The target is a HEPN domain-containing protein from Methanobacteriaceae.

Target sequence: MSEIDEYMDKANDKLISAKALYDIGQFATSVSACYYCMFNTAKALLIIKGFKPKTHKGVISLFGQEYVLNDSFDRRISKYLSSTQSLRESADYEAVDNINENIAYDSIVNAELFMKEAKKFL

Starting nanobody, numbered sequentially along the chain: QVQLQESGGGLVQAGGSLRLSCKASGISISTYYMTWYRQAPGKERELVALIAGSKREYTVDSVKGRFTISRDNVQNTVYLEMNNLKPEDTAVYYCNAYGRELGLHYWGQGTQVTVSS

In silico complex, binder last:
């Protein structure tokens, strides 16, 4: 199994976890799992281009540079990675209005769309 | 009747390790979402880890890399391996089973974990 396949398997595992977390009412944690789904997907795509960044910032920055600025990856879908990271970072429920069922549901849909768009490059 | 029995808690020094067990009866854990929660005094009960299916596990960021959830379907037991324990991990740890068919949560009685500095 290639390293690309390993990261895509991790991404799928995080998506399944996000759905399970959603089912049990753990909406903030479900959003975090959605972020990690997209994060591992982005890592897989970066490996295709020979990059292996080790930090969250490195992954997000290089993904933008290598896939988004050149209009390869759909720009609307690419924003799901950064917006979900922002939701995850704002998971202090007093500082964020809250991470409710609808936000978690949308995050799952967005993670699915992100994976689908990414598969065009695999 | 569904019963979840936690064990393995205790007092441990910071940096130490514990393994919690949750023995289930009245259900087969293989068809349930199995979770660990914890509750420190004066705080709300919080999710620690979830395992869904044979290998779909998730740990929250505060314990990521230190805690691992696993299951043994033959022994009908869920585990929480806790390494590099910190005083902030001090809490009562609860096992939970959730079955999508009935939409019900089943809770154990909890096991105390105390981490001294």
């Amino acid at each position: 199994m290639s390293e690309i396949d390993e990261y895509m398997d991790k991404a799928n595992d995080k998506l399944i976890s996000a759905k399970a977390l959603y089912d049990i009412g753990q909406f903030a944690t479900s959003v975090s799992a959605c972020y990690y789904c997209m994060f591992n997907t982005a890592k897989a795509l970066l490996i295709i281009k020979g990059f292996k960044p080790k930090t969250h910032k490195g992954v997000i920055s290089l993904f933008g540079q290598e896939y988004v600025l050149n209009d390869s990856f759909d720009r609307r879908i690419s924003k799901y990675l950064s917006s979900t990271q922002s939701l995850r970072e704002s998971a202090d429920y007093e500082a964020v209005d809250n991470i409710n069922e609808n936000i978690a549901y949308d995050s799952i849909v967005n993670a699915e769309l992100f994976m689908k768009e990414a598969k065009k490059f695999l | 009747q569904v019963q979840l029995q936690e064990s393995g808690g205790g007092l441990v020094q910071a940096g130490g390790s514990l393994r919690l067990s949750c023995k289930a009866s009245g259900i087969s854990i293989s068809t349930y979402y199995m979770t660990w929660y914890r509750q420190a005094p004066g705080k709300e009960r919080e999710l620690v880890a979830l395992i869904a299916g044979s290998k779909r596990e998730y740990t929250v960021d505060s314990v990521k890399g230190r805690f691992t959830i696993s299951r043994d379907n033959v022994q009908n037991t869920v585990y929480l391996e806790m390494n590099n324990l910190k005083p902030e991990d001090t809490a009562v740890y609860y096992c939970n089973a959730y079955g999508r068919e009935l939409g019900l949560h089943y809770w154990g009685q909890g096991t105390q974990v105390t981490v001294s500095s």

All structures and binding effects described here are predicted by computation, and none has been measured.

## Mutant 1

Problem: What happens when the binder takes Y33W in CDR1 and H105M in CDR3?

Solution: Computed binding goes down sharply. Binder Tyr33 lies against target Ala20, Asp23 and Ile24 and hydrogen-bonds to Asp23, while binder His105 rests on Ile24. The mutant has no reliable placement on the target. Tryptophan is bulkier than tyrosine and lacks its hydroxyl, and methionine replaces a polar ring with a flexible chain, so either could be responsible.

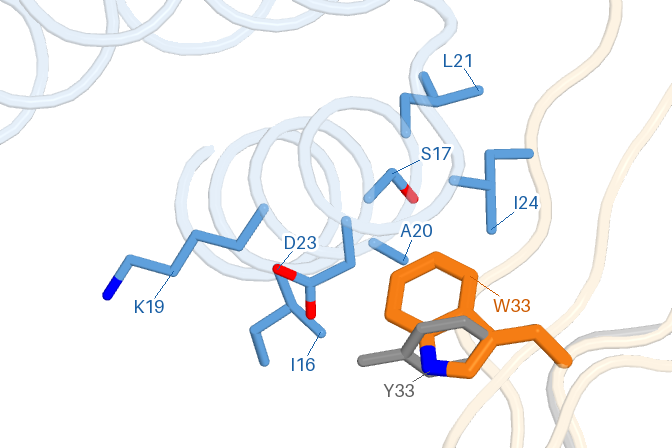
Y33W is overlaid on the earlier design's pose near target Ala20, Asp23 and Ile24, with the old side chain gray, the new one orange and target residues blue. Each close-up shows one of several predicted models, with close polar atoms joined by dashes; some don't hold up in repeat predictions, and the text doesn't count them.

## Mutant 2

Problem: How does the starting design respond to L50I and R56W, both in CDR2?

Solution: Computed binding goes down, and the docking becomes uncertain. In the starting design, binder Leu50 covers target Ala20, Leu21 and Ile24, and binder Arg56 leans on Ile16 while forming a salt bridge with Asp13. Isoleucine's branch near the backbone may fit poorly, or tryptophan may be too bulky. The pair cannot tell us which.

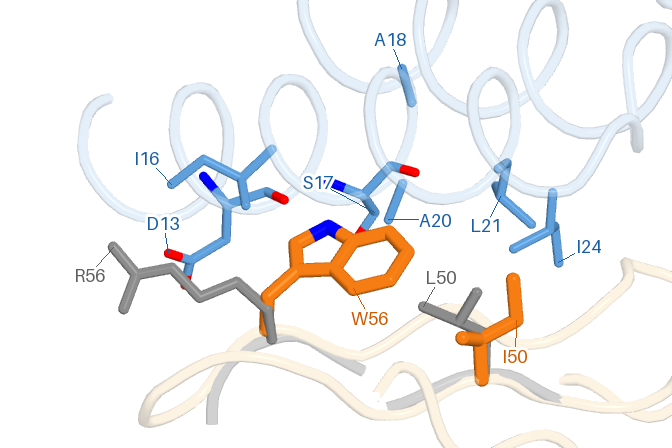
R56W and L50I are superimposed on the earlier pose beside target Asp13, Ile16, Ala20, Leu21 and Ile24.

## Mutant 3

Problem: What follows from Y33V together with E57D in CDR2?

Solution: There is a large drop in computed binding, with no dependable pose. Valine has neither the reach nor the hydroxyl that binder Tyr33 uses to bond with target Asp23. Binder Glu57 only grazes target Lys14 and Ser17, which makes the lost tyrosine the likelier cause, though this is an inference.

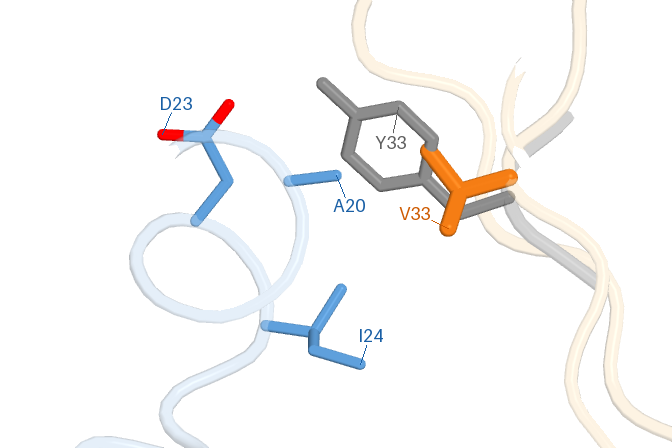
Y33V is shown with target Ala20, Asp23 and Ile24.

## Mutant 4

Problem: What is the effect of combining Y33M with R56H?

Solution: Computed binding goes far down, and the model cannot place the binder with confidence. Methionine at binder position 33 is hydrophobic but cannot reproduce the hydroxyl's bond to target Asp23. Histidine at 56 is shorter than arginine and mostly uncharged, so it is a poor salt-bridge partner for target Asp13. Their separate effects are unknown.

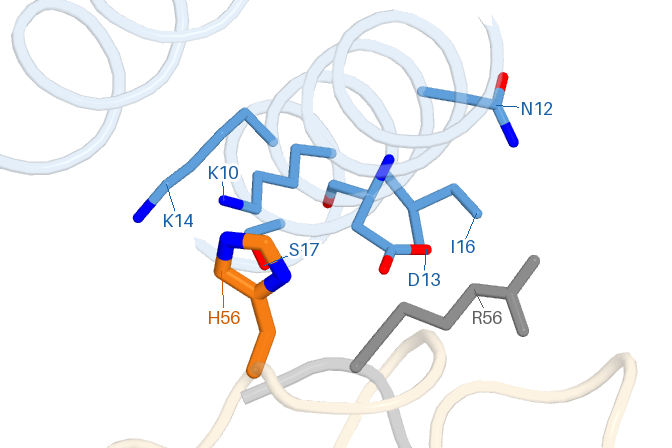
R56H appears among target Asp13, Lys14, Ile16 and Ser17.

## Mutant 5

Problem: How does the design fare with Y98L and R100E in CDR3?

Solution: It fares much worse in computed binding and has no settled pose. Binder Tyr98 sits against target Ile24, and binder Arg100 makes a salt bridge with target Asp23. Leucine removes the aromatic ring, and glutamate would put a negative charge near another negative charge. Repulsion is a plausible contributor.

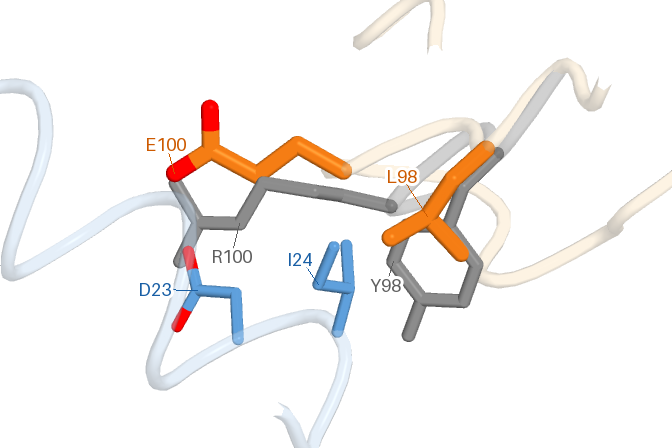
Y98L and R100E are laid over the earlier pose next to target Asp23 and Ile24.

## Mutant 6

Problem: What does L50I do when paired with R100H?

Solution: Computed binding goes down steeply, leaving the binder's position unresolved. Histidine is unlikely to keep binder Arg100's salt bridge to target Asp23, and isoleucine reshapes the side chain facing target Ala20, Leu21 and Ile24. Both mutants carrying L50I lose ground, but each has a second mutation that could account for it.

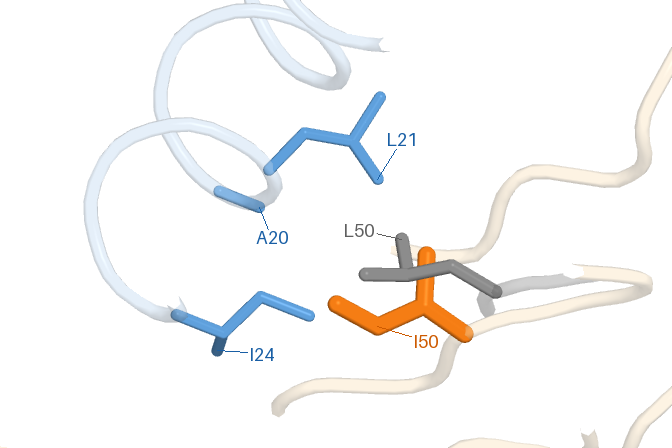
L50I is drawn with target Ala20, Leu21 and Ile24.

## Mutant 7

Problem: What comes of replacing two CDR3 glycines, through G99D and G103K?

Solution: Computed binding goes up, and this mutant becomes the working design. Neither binder position touches the target consistently, before or after, so contacts do not explain the gain. Replacing flexible glycines may steady the loop, and the new opposite charges might attract each other, but both ideas are conjecture.

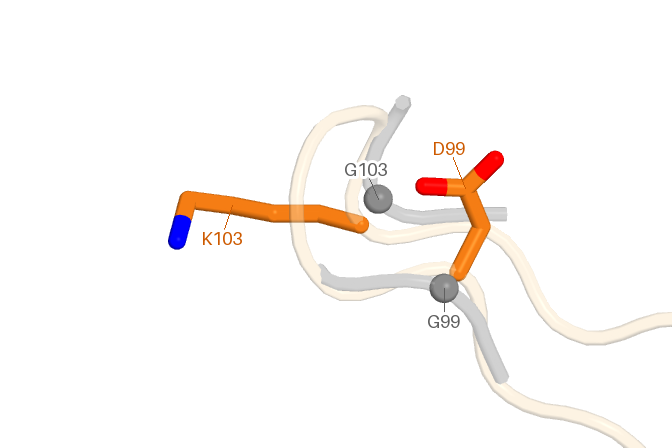
G99D and G103K are shown with no target residue near enough to draw.

## Mutant 8

Problem: With G99D and G103K in place, what does K55R in CDR2 do?

Solution: Computed binding stays about level, so the working design keeps Lys55. That lysine has no lasting contact with the target, and arginine only brushes target Asp13. Exchanging one positive side chain for another at the rim seems to matter little.

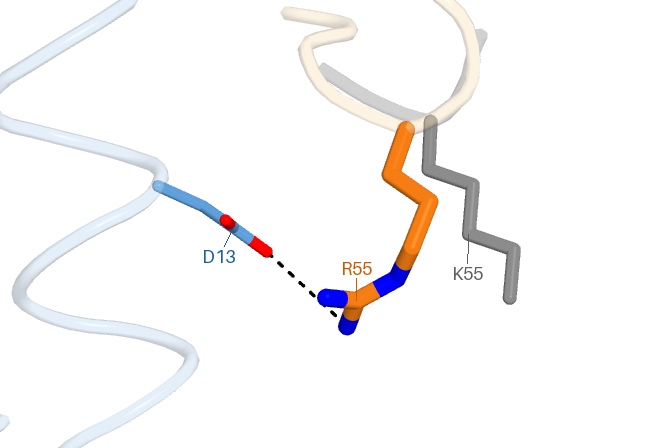
K55R is shown beside target Asp13.

## Mutant 9

Problem: What is the result of L50P alone?

Solution: Computed binding goes down by a wide margin, and no trustworthy pose remains. With only one mutation, the loss belongs to binder position 50. Proline cannot match leucine's reach toward target Ala20, Leu21 and Ile24. It also lacks a backbone NH and may distort the binder's strand, so both packing and folding could suffer.

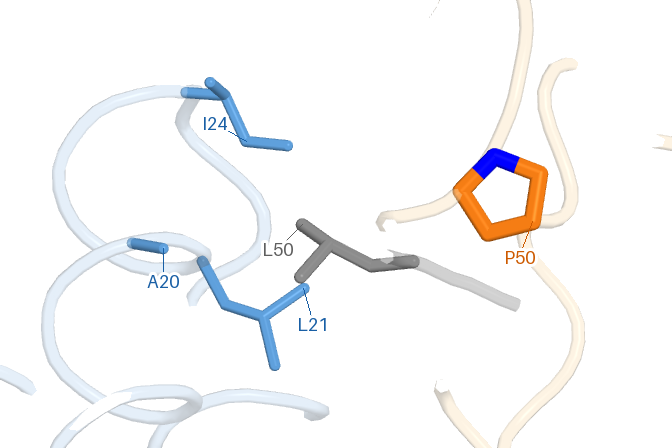
L50P is pictured with target Ala20, Leu21 and Ile24.

## Mutant 10

Problem: How do A52L and Y58S, both in CDR2, affect the working design?

Solution: They bring computed binding down. Binder Ala52 hardly reaches target Ala20, whereas leucine packs against Ile16 and Ala20. However, binder Tyr58 spreads across target Lys14, Ser17, Leu21, Thr29 and Ala33, and serine only skims part of that surface.

Elsewhere, binder Arg56 gains packing on target Asp13, but binder Leu50 loses target Ala20, Tyr98 loses target Asp23, and Asp61 loses its hydrogen bond to target Tyr36. Removing the broad ring probably costs more than the leucine adds.

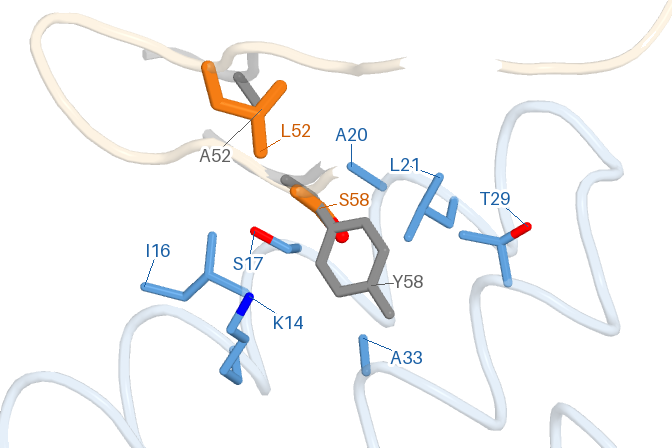
Y58S and A52L are shown with target Lys14, Ile16, Ser17, Ala20, Leu21, Thr29 and Ala33.

## Mutant 11

Problem: What happens with Y33N and Y58F?

Solution: Computed binding goes down heavily, and the model finds no convincing arrangement. Phenylalanine keeps the ring at binder position 58 and drops only the hydroxyl. Asparagine at 33 can hydrogen-bond, but is probably too short to replace tyrosine across target Ala20, Asp23 and Ile24. That more drastic change is the stronger suspect, although Y58F is not cleared.

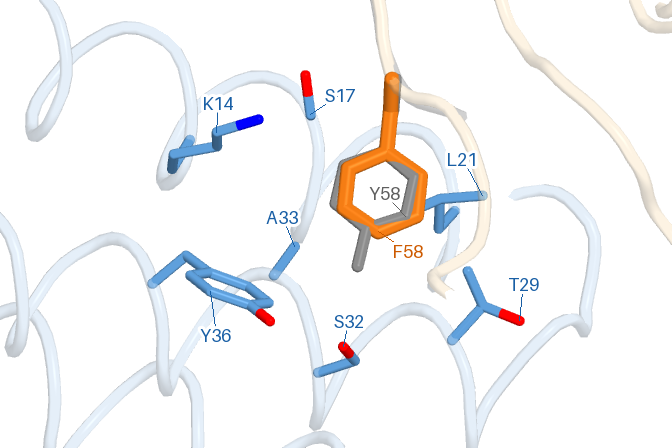
Y58F is drawn near target Lys14, Ser17, Leu21, Thr29 and Tyr36.

## Mutant 12

Problem: What do T35N in CDR1 and A52R in CDR2 do together?

Solution: The result is a large fall in computed binding and an uncertain pose. Binder Thr35 lightly touches target Ile24, as binder Ala52 does target Ala20, so little direct contact is at stake. Arginine's charge may be unwelcome beside this hydrophobic surface, or asparagine may disturb the binder's own packing.

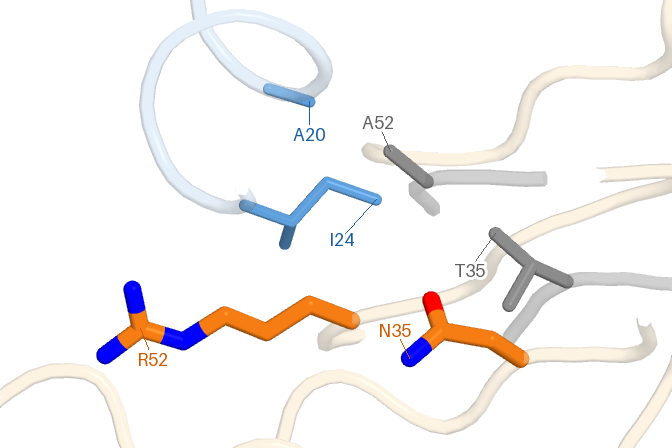
T35N and A52R appear with target Ala20 and Ile24.

## Mutant 13

Problem: What is the effect of S54D in CDR2?

Solution: Computed binding goes down. Neither serine nor aspartate at this binder position holds a contact with the target, although binder Tyr98 stops packing against target Asp23. The contacts offer no clear explanation, and the added negative charge may act indirectly.

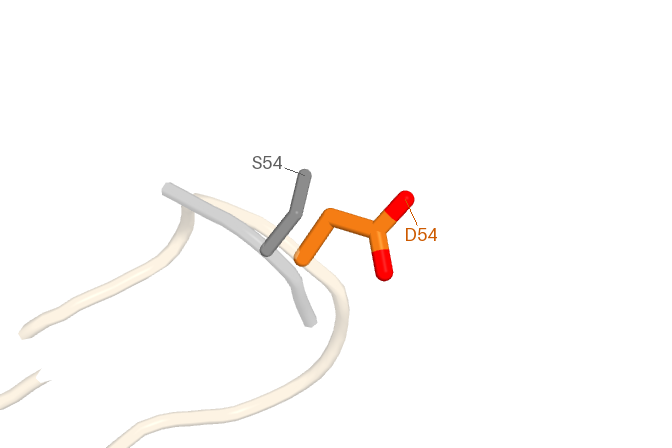
S54D is shown without target residues, since none lies close enough.

## Mutant 14

Problem: How does the working design respond to A52F and R56A?

Solution: Up goes computed binding, and both mutations join the working design. Binder Ala52 only grazes target Ala20, while the new phenylalanine packs against target Ile16. Binder Arg56 by now just rests on Ile16, and alanine keeps that contact. Binder Tyr98 loses its packing and backbone hydrogen bond with target Asp23.

Nonpolar cover for Ile16 may explain the gain, perhaps with the smaller residue making room for the larger. Neither mutation can be credited alone, but Arg56 is evidently dispensable here.

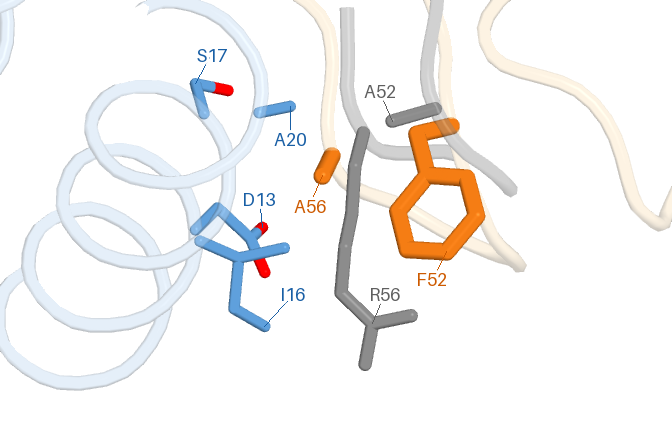
R56A and A52F are shown against target Asp13, Ile16, Ser17 and Ala20.

## Mutant 15

Problem: What does K55R do now that Phe52 and Ala56 are present?

Solution: Computed binding is essentially unchanged, and Lys55 stays. The binder's lysine skims target Asp9 and Asp13, whereas arginine packs against Asp13 and forms a salt bridge with it. The bridge brings no clear benefit, perhaps because charges at an exposed edge are already well satisfied by water.

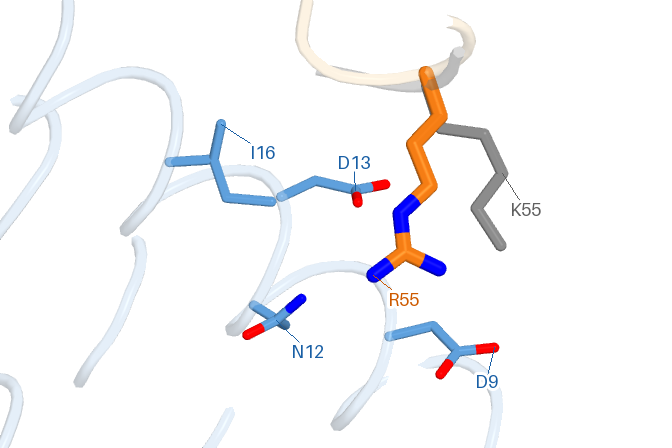
K55R is pictured near target Asp9, Asn12, Asp13 and Ile16.

## Mutant 16

Problem: What follows from the single mutation E57L?

Solution: Computed binding goes up, and the working design takes on Leu57. Binder Glu57 scarcely meets target Lys14 and Ser17. Leucine packs against Ile16 and Ser17, and its backbone hydrogen-bonds to Ser17.

The surrounding contacts shift too. Binder Leu47 and Leu50 gain packing on target Ile24, and Tyr98 regains its bond to the backbone of target Asp23. Meanwhile, binder Leu47 leaves target Thr29, and Phe52 and Ala56 leave target Ile16. A nonpolar side chain seems to suit this stretch of helix better than an acid, and may let the binder reseat.

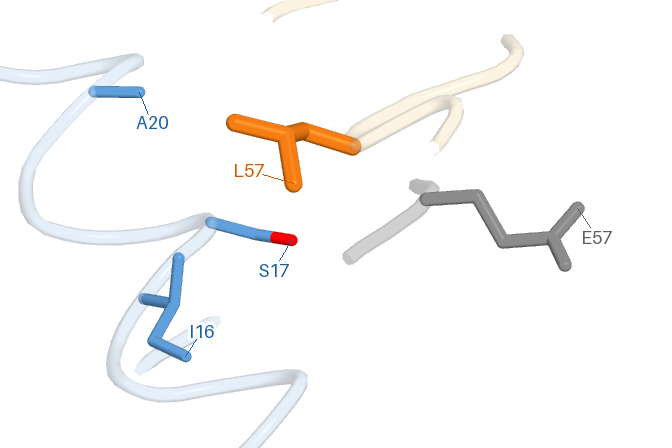
E57L is drawn with target Ile16, Ser17 and Ala20.

## Mutant 17

Problem: What changes with Y98F?

Solution: Computed binding holds roughly steady, and the working design retains Tyr98. Phenylalanine at this binder position still packs against target Asp23 and Ile24, but lacks tyrosine's hydrogen bond to the Asp23 backbone. This suggests that the hydroxyl adds little and that the ring supplies whatever the position contributes.

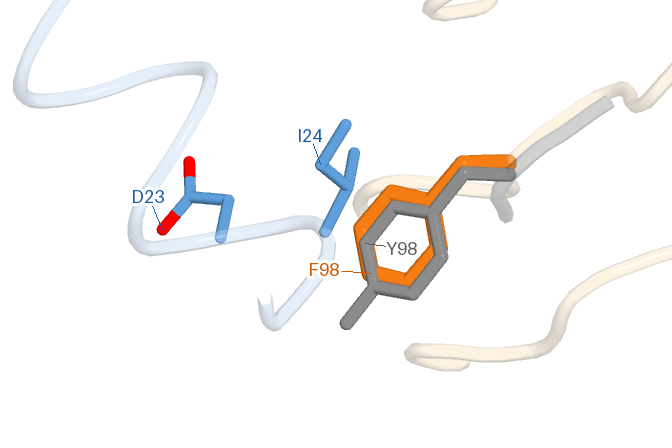
Y98F is shown next to target Asp23 and Ile24.

## Mutant 18

Problem: What happens when the binder takes Y33D and Y98L?

Solution: Computed binding goes down drastically, with no credible docking. Both binder tyrosines pack against target Asp23 and Ile24 and hydrogen-bond to Asp23, and Tyr33 also covers Ala20. The mutant removes both rings and introduces an acid that may repel Asp23. The loss cannot be divided between the two mutations.

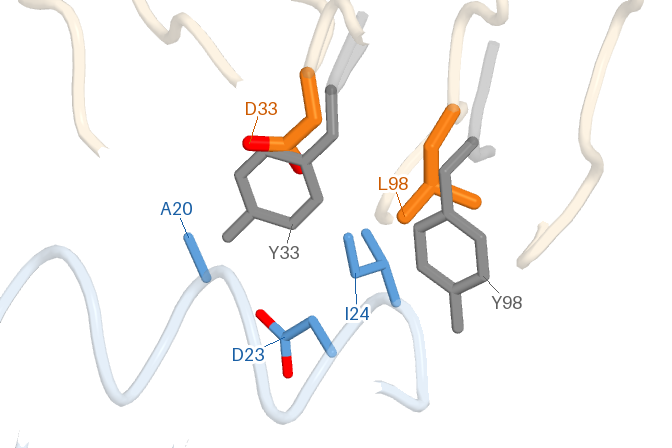
Y33D and Y98L appear with target Ala20, Asp23 and Ile24.

## Mutant 19

Problem: What does Y33R do by itself?

Solution: It sends computed binding far down and leaves the pose in doubt. Arginine could in principle pair with target Asp23, yet it fails to substitute for binder Tyr33. The site probably needs a flat ring over target Ala20 and Ile24 with a hydroxyl placed toward Asp23. That reading also fits the losses in mutants carrying tryptophan, valine, methionine, asparagine or aspartate here.

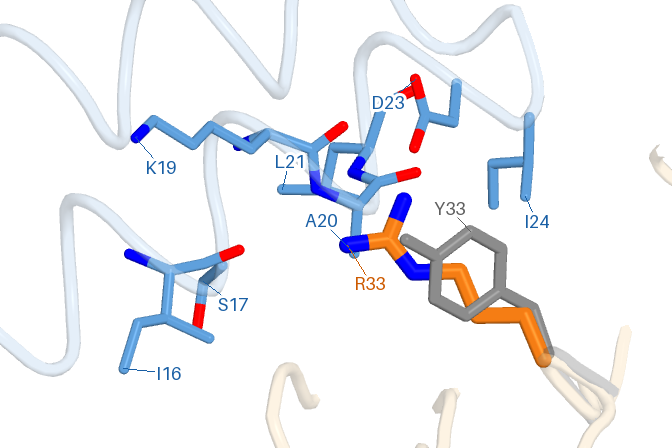
Y33R is overlaid on the earlier pose near target Ala20, Asp23 and Ile24.

## The resulting design

The best design is mutant 16, which carries A52F, R56A, E57L, G99D and G103K. Its computed binding is far above that of the start, and its interface is predicted with confidence.

Final sequence: QVQLQESGGGLVQAGGSLRLSCKASGISISTYYMTWYRQAPGKERELVALIFGSKALYTVDSVKGRFTISRDNVQNTVYLEMNNLKPEDTAVYYCNAYDRELKLHYWGQGTQVTVSS

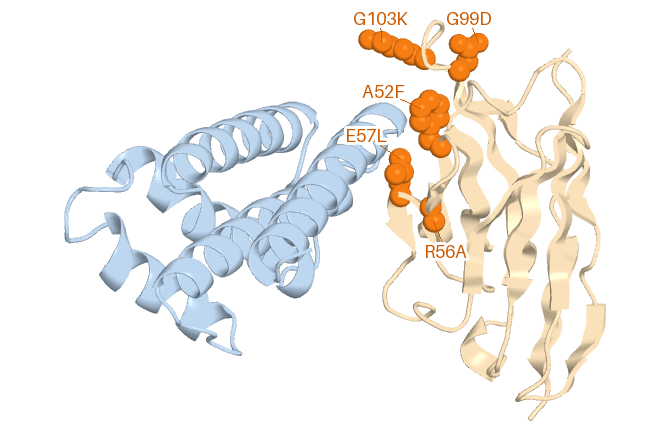
The final complex is shown with the target in pale blue, the binder in pale orange and side chains that differ from the start as orange spheres.

## What the target wants

The predictions favor a largely nonpolar binder surface along the target helix from Ile16 to Ile24, with a few hydrogen bonds. Binder Tyr33 has the strongest support, covering target Ala20 and Ile24 and bonding to Asp23. Binder Leu47, Leu50, Tyr98 and His105 also gather around target Ile24, with His105 bonding to its backbone. Position 98 accepts either tyrosine or phenylalanine.

Further along, the predictions favor leucine over glutamate at binder position 57, against target Ile16 and Ser17, and probably a broad ring at 58, over target Leu21 and Thr29. Phe52 with Ala56, and Asp99 with Lys103, each help as pairs, though none of them is a main contact in the final model.

The predictions argue against replacing binder Tyr33, or putting proline at 50 or aspartate at 54. Less certainly, they disfavor serine at 58, arginine at 52 and acids facing target Asp23. An added salt bridge to target Asp13 brings no clear gain in computed binding. Binder Lys64 remains close to the like charge of target Lys14, a possible repulsion that is untested.